Engineer: A phenylalanine in a loop, beside helices rich in leucine and isoleucine, marks this site on a DUF3368 domain-containing protein from Cyanophyceae. The binder is a nanobody, numbered sequentially along its chain.

The target sequence: MIDEQLGRQIAIEHNLKITGILGILIEAKRQGFIPLVKPILDDLINIAQFWVNPSLYNRILSIVRES

The starting nanobody: QVQLQESGGGLVQPGGSLRLSCIASGRTSGIAYVGWFRQVPGKERTFVSGIRIFSDSTYYVNSVKGRFTISRDRAKNTVYLQMNSLKPEDTAVYYCAALSLLGESFYWGQGTQVTVSS

Here is the predicted structure of the unmutated complex.
Amino acid sequence: MIDEQLGRQIAIEHNLKITGILGILIEAKRQGFIPLVKPILDDLINIAQFWVNPSLYNRILSIVRES
Amino acid sequence: QVQLQESGGGLVQPGGSLRLSCIASGRTSGIAYVGWFRQVPGKERTFVSGIRIFSDSTYYVNSVKGRFTISRDRAKNTVYLQMNSLKPEDTAVYYCAALSLLGESFYWGQGTQVTVSS
Repeated sequence: MIDEQLGRQIAIEHNLKITGILGILIEAKRQGFIPLVKPILDDLINIAQFWVNPSLYNRILSIVRES
Repeated sequence: QVQLQESGGGLVQPGGSLRLSCIASGRTSGIAYVGWFRQVPGKERTFVSGIRIFSDSTYYVNSVKGRFTISRDRAKNTVYLQMNSLKPEDTAVYYCAALSLLGESFYWGQGTQVTVSS
């Protein structure tokens, strides 16, 4: 279905640049475009199957004050 | 490469209802979040409502809670904003915006005018 295909396509096309996506999330929260980073980041990990280093995960949440 | 087109704005009396649509085209499979924003002339765009595309979880600014409902139709790549109990304070240009993982940016529509007046 669309969700499974979406996860595979995102993983294939964006395998090289996870840090760019994380930067966009931080900036989007700073500008008020999203209220929270953590829920979207968790969707990426749990649904879209992105790999995020645990240290980086904790650091991002600390930067956006959601730890 | 995401294109967004809003529709459904118009003139309505206080207490009335409108449904806005945001149709996405292009590389839509990478969209993770869609939000609605509004802008009154001379002021900055402000957040109204948002939906996380992977989970369908929703967000609302306090002033519209209970009156506005965001939803989507997966088959049509469309996000809706149902606006009930409209007030003159809701008068604005309404924009949708999408966070695209593949484009690594937010993409914006052109806007649709909503006018609430007697």

Analyst: None of these binders has been made or tested, so every structure and binding effect is a prediction. Each step edits the current lead, the best design so far.

Engineer: The first edit is L99N, in CDR3, where the leucine only grazes target I24 and L25. What happens?

Analyst: The variant is predicted to bind far worse, with no reliable placement on the target. A polar amide probably suits these nonpolar surroundings poorly.

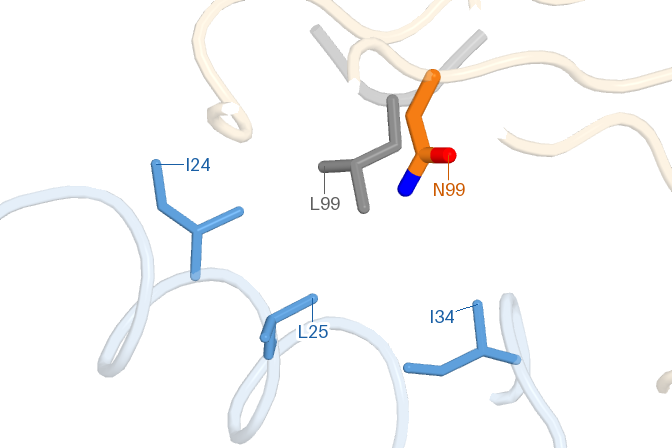
L99N near target I24, L25 and I34, with the old side chain gray, the new one orange and target residues blue. The close-ups each come from a single predicted structure, whose polar contacts are dashed; some don't hold up in repeat predictions, and the text doesn't count them.

Engineer: And Y33M/R52K? Binder Y33 in CDR1 touches target I34 and I40. R52 in CDR2 lies against target P39 and I40, hydrogen-bonds to the P39 backbone and forms a salt bridge with D43.

Analyst: Predicted binding is far worse, and no clear pose emerges. Losing either the aromatic ring or arginine's broad charged group could be responsible.

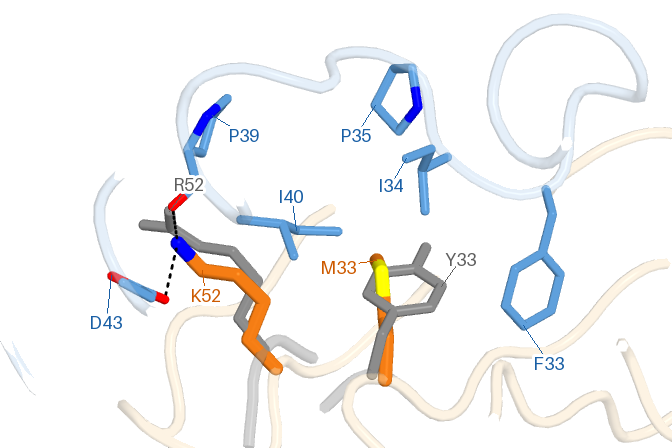
Y33M/R52K with target I34, P39, I40 and D43.

Engineer: What about L102M, where the CDR3 leucine rests against target E13?

Analyst: It is predicted to bind about as well, so the current lead stays. Methionine just brushes target K17, suggesting that the E13 contact contributes little.

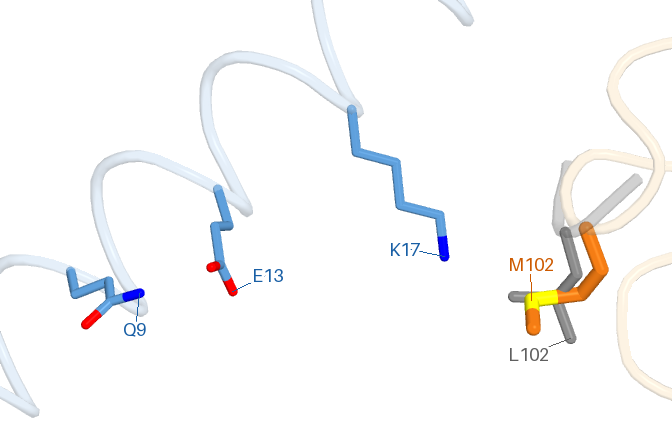
L102M beside target Q9, E13 and K17.

Engineer: Next is R27H/L99E/E104W. Binder R27 forms a salt bridge with target E13, L99 grazes I24 and L25, and E104 leans on I24.

Analyst: This one is predicted to bind far worse and has no dependable pose. A charge at 99 may be costly near those hydrocarbon side chains, though the edits cannot be separated.

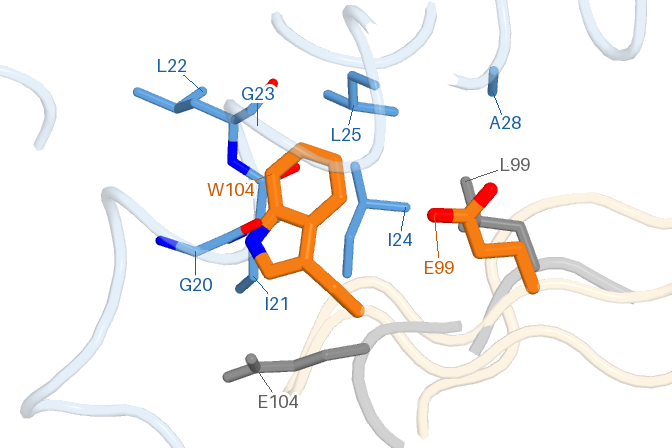
L99E/E104W laid onto the earlier design's pose, near target I21, I24 and L25.

Engineer: How does E104I fare alone, replacing that glutamate against target I24?

Analyst: It is predicted to bind worse, and its placement is uncertain. Isoleucine looks like a natural partner for I24, so the contacts do not explain this.

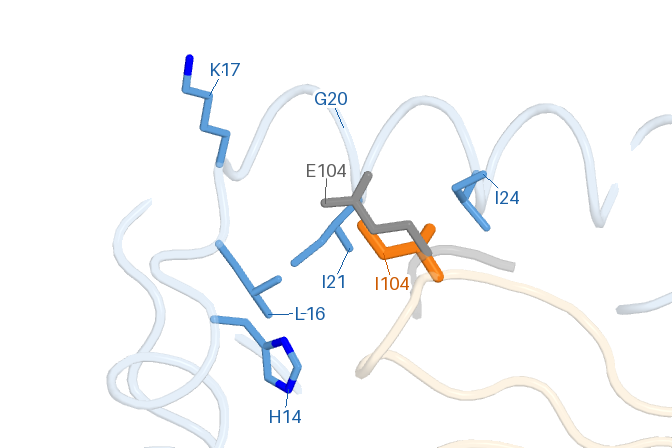
E104I near target K17, G20, I21 and I24.

Engineer: R27A/Y59R changes the arginine paired with target E13 and a CDR2 tyrosine lying on target P35. What follows?

Analyst: Predicted binding hardly changes, and neither edit is kept. The pose shifts, R59 still meets P35, and binder A97 and L99 gain contact with target F33. The lost salt bridge is either dispensable or offset by these changes.

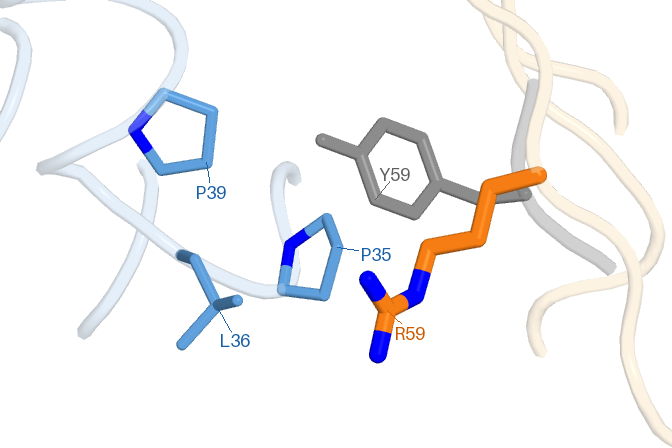
Y59R beside target P35, L36 and P39.

Engineer: And L99S, at the leucine skimming target I24 and L25?

Analyst: Serine leaves the nanobody predicted to bind far worse, with no settled pose. Together with asparagine, it suggests that this position needs nonpolar bulk despite its light contacts.

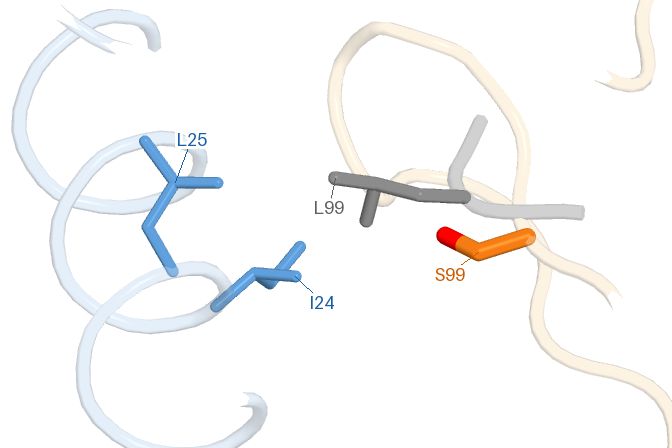
L99S near target I24 and L25.

Engineer: Now F54L, in CDR2. The phenylalanine touches target L6, D43, L44, I47 and A48.

Analyst: The variant is predicted to bind better and becomes the current lead. Leucine keeps those contacts except A48. Binder Y33 now reaches target P35, L99 reaches A28 and L101 reaches L25, while binder E104 leaves I24. A smaller side chain may let the other loops settle closer.

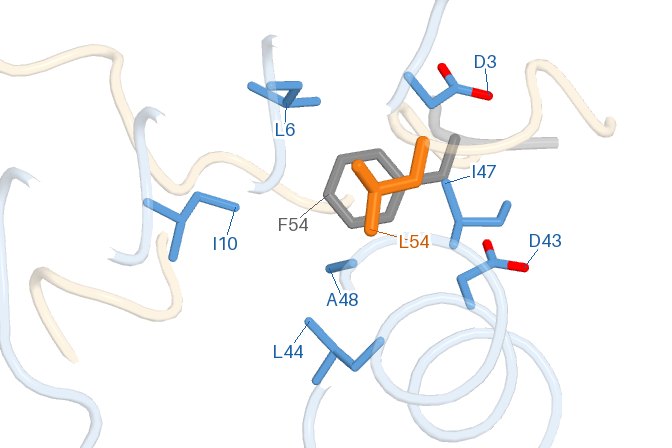
F54L among target L6, D43, L44, I47 and A48.

Engineer: What does Y33W/L99M do? Binder Y33 now touches target I34, P35 and I40, and L99 touches target A28 and F33.

Analyst: The pair is predicted to bind better, and both edits join F54L in the current lead. In a shifted pose, W33 keeps the tyrosine's partners, lies against target F33 and hydrogen-bonds to its backbone. M99 spans target I24, L25, F33, I34 and I40. The larger ring and flexible methionine plausibly fill this hydrophobic surface more fully, though neither earns the credit alone.

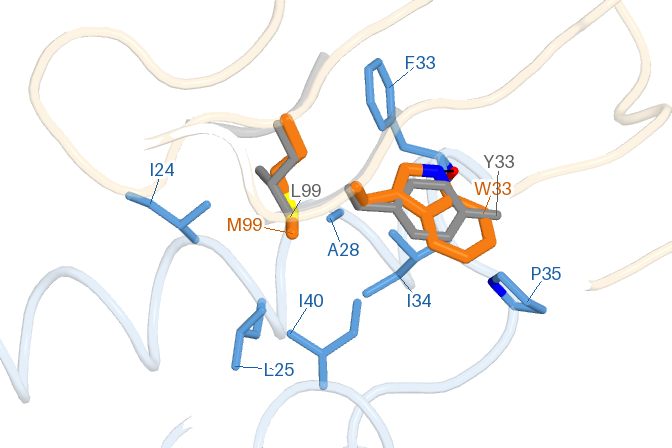
Y33W/L99M with target I24, L25, F33, I34, P35 and I40.

Engineer: Then comes W33Y/L54Y/G103E. Binder W33 has those contacts, L54 meets target D43, L44 and I47, and G103 has no lasting partner.

Analyst: It is predicted to bind far worse. The pose moves, Y33 lacks the backbone hydrogen bond, Y54 extends to target E4, G7 and A48, and E103 stays free. That fits a preference for tryptophan at 33 and a smaller residue at 54, without isolating either.

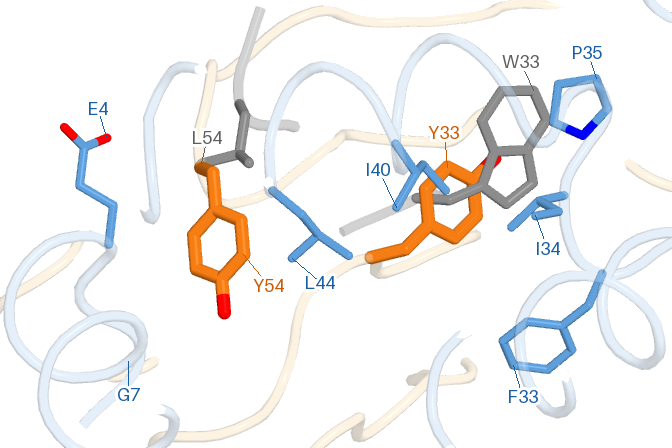
W33Y/L54Y with target E4, G7, F33, I34, I40 and L44.

Engineer: How about E104R/F106L in CDR3? E104 now makes no steady contact, while F106 covers target I24, E27, A28 and F33.

Analyst: The prediction is essentially level, so the current lead stands. R104 meets target G20, and L106 keeps all but E27. Binder M99, L101 and S105 lose target I24, while L101 gains L25, so gains and losses may cancel.

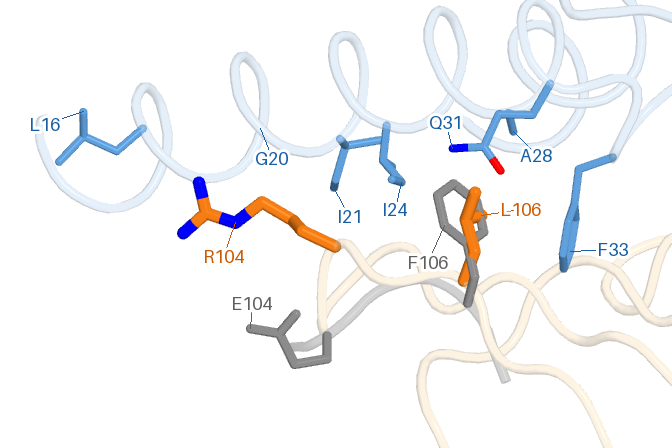
E104R/F106L near target G20, I24, A28 and F33.

Engineer: And R52K/L102I? Binder R52 lies on target P39 and I40 and pairs with D43, while L102 has no stable contact.

Analyst: This variant is predicted to bind worse. Lysine keeps the salt bridge and adds a hydrogen bond to the P39 backbone, I102 stays free, and binder L101 loses target I24. The contacts explain little, although both variants carrying K52 lose ground, hinting that arginine fits better.

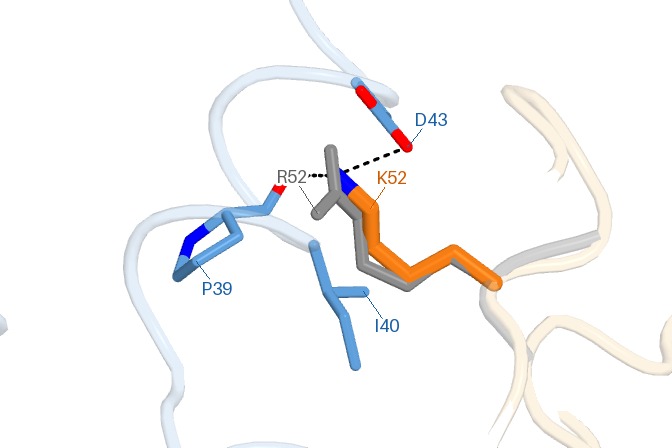
R52K beside target P39, I40 and D43.

Engineer: In S55R/A98V, the CDR2 serine hydrogen-bonds to target D43 and the CDR3 alanine grazes target F33. What is the result?

Analyst: Far worse binding is predicted. R55 forms a salt bridge with D43 and touches target I47, and V98 still only grazes F33. Binder L54 loses target L44 and I47, so arginine may be crowding out its neighbor, though valine could also contribute.

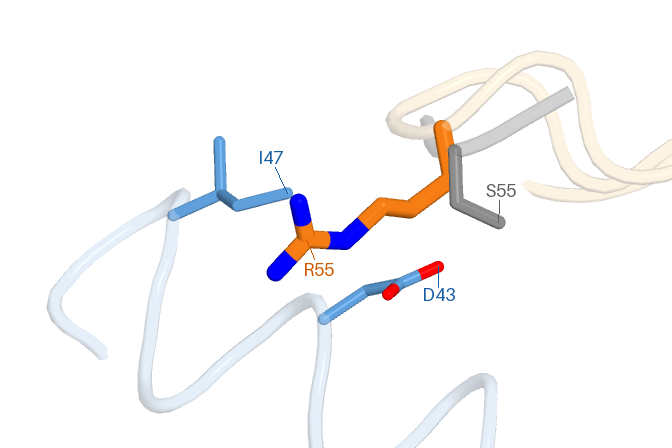
S55R with target D43 and I47.

Engineer: What of S100G, at a CDR3 serine that just reaches target I24?

Analyst: The nanobody is predicted to bind far worse and cannot be placed reliably. So faint a contact hardly accounts for that, but glycine may loosen the loop that carries M99 and L101.

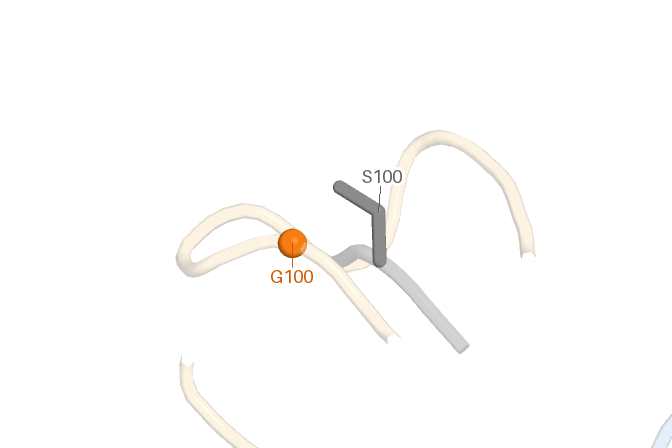
S100G, with no target residue close enough to be drawn.

Engineer: The next step is S57G/G103D/F106L. Binder S57 and G103 have no steady partners, and F106 covers target I24, E27, A28 and F33.

Analyst: It is predicted to bind better, and all three edits enter the current lead. G57 and D103 stay free, and L106 keeps I24, A28 and F33. Binder E104 gains target G20, while L54 loses I47, and M99 and L101 lose I24. These contacts do not explain the gain; a change in loop shape is one possibility.

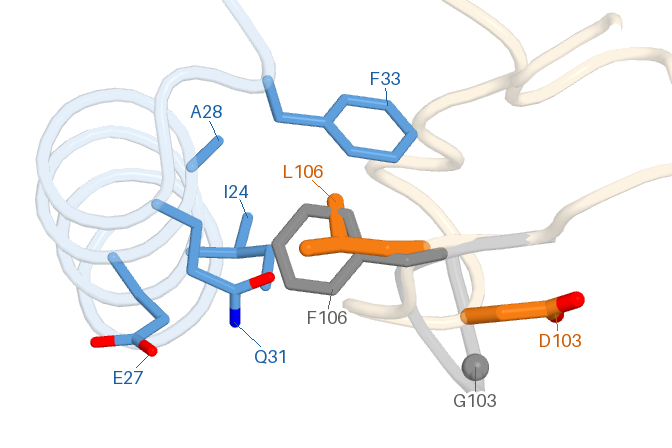
G103D/F106L with target I24, E27, A28 and F33.

Engineer: And L101Q/L102D? Binder L101 sits against target I21 and L44, and L102 brushes target K17.

Analyst: Predicted binding is far worse, with no trustworthy pose. Putting a polar group against I21 and L44 is a likely cost, though the new charge at 102 may add to it.

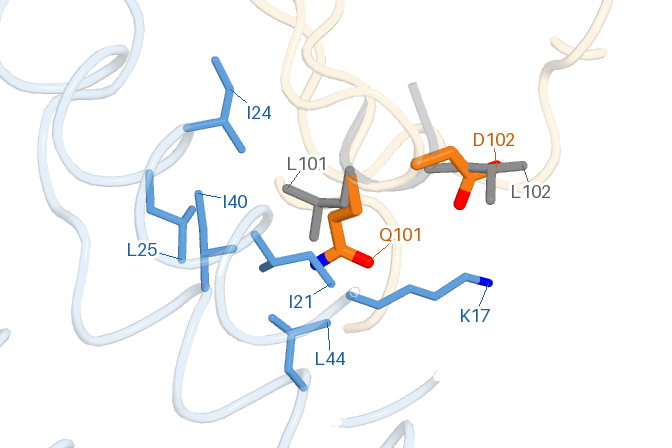
L101Q/L102D laid onto the earlier design's pose, near target K17, I21 and L44.

Engineer: What happens with A98T, at the alanine lightly touching target F33?

Analyst: It is predicted to bind much the same and is not carried forward. Threonine touches F33 just as lightly. Binder F37 loses target G32 and L106 loses A28, apparently at little cost.

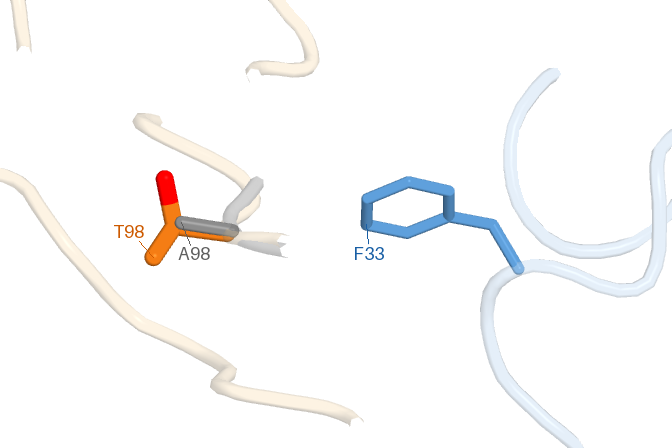
A98T beside target F33.

Engineer: Consider Y59L/L101M/S105E. Binder Y59 rests on target P35, L101 meets I21 and L44, and S105 skims I24.

Analyst: The combination is predicted to bind worse. L59 keeps P35, E105 still skims I24, and M101 keeps I21 but trades L44 for I24 and L25. Losing that L44 contact or the ring at 59 may matter, but the cause is unresolved.

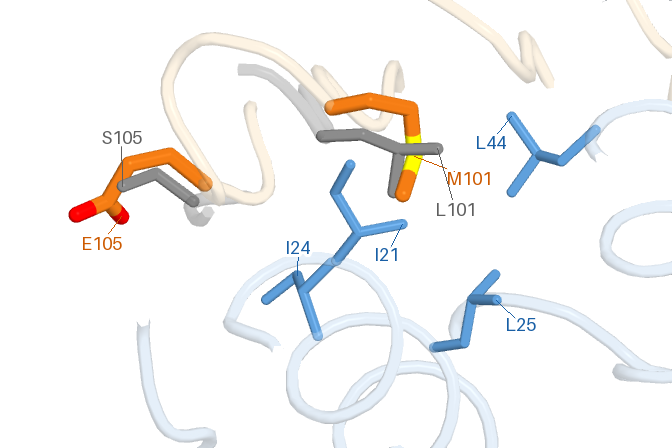
L101M/S105E near target I21, I24, L25 and L44.

Engineer: And Y59F/A97V, with the tyrosine on target P35 and the CDR3 alanine against target F33?

Analyst: That pair is predicted to bind far worse. F59 keeps P35 and adds target L36, but V97 has no steady contact. Binder W33 and M99 no longer lie against target F33, and L106 loses I24. The branched valine may disturb the fit around F33, though the missing hydroxyl at 59 cannot be excluded.

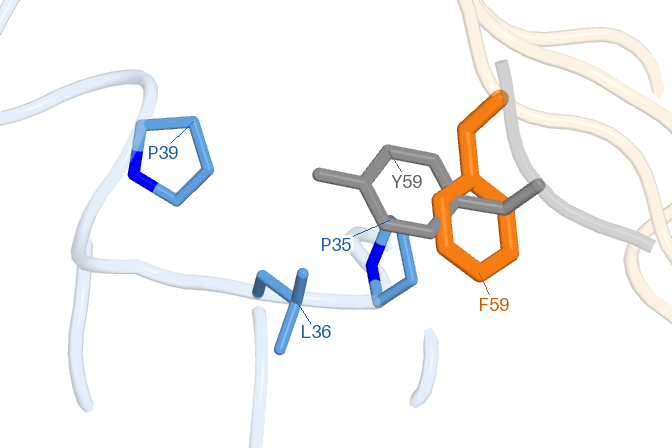
Y59F beside target P35, L36 and P39.

Engineer: Which design comes out best overall?

Analyst: The one carrying Y33W/F54L/S57G/L99M/G103D/F106L. It is predicted to bind far better than the start, with a confidently modelled interface.

Its sequence: QVQLQESGGGLVQPGGSLRLSCIASGRTSGIAWVGWFRQVPGKERTFVSGIRILSDGTYYVNSVKGRFTISRDRAKNTVYLQMNSLKPEDTAVYYCAAMSLLDESLYWGQGTQVTVSS

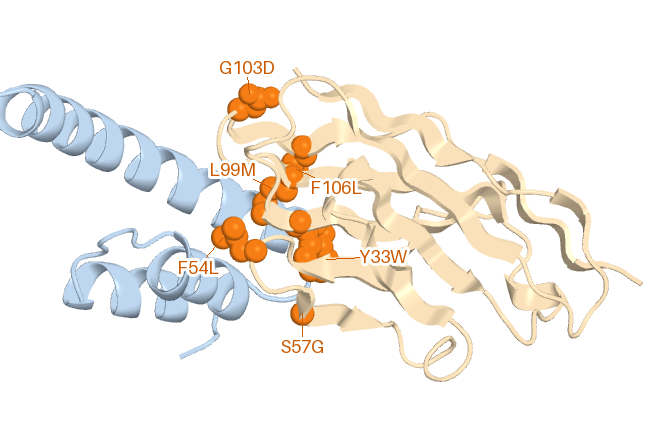
The whole final complex, with the target pale blue, the binder pale orange and side chains that differ from the start as orange spheres.

Engineer: So what does this target want from a binder?

Analyst: The predictions favor a close hydrophobic fit around target F33, supplied by binder W33, A97, M99 and L106 with framework F37 and W108. Tryptophan at 33 and methionine at 99 are favored as a pair, adding a backbone hydrogen bond and covering target I34 and I40.

Along the helices, they favor leucine over an aromatic ring at binder 54, and leucine at 101 against target I21 and L44. Binder R52 and S55 give target D43 a salt bridge and a hydrogen bond, while Y59 covers target P35.

They disfavor polar residues at binder 99, glycine at 100 and isoleucine at 104. With less certainty, because the edits come in groups, they also disfavor polar residues at 101 and 102, lysine at 52, and extra bulk at 55 or 97.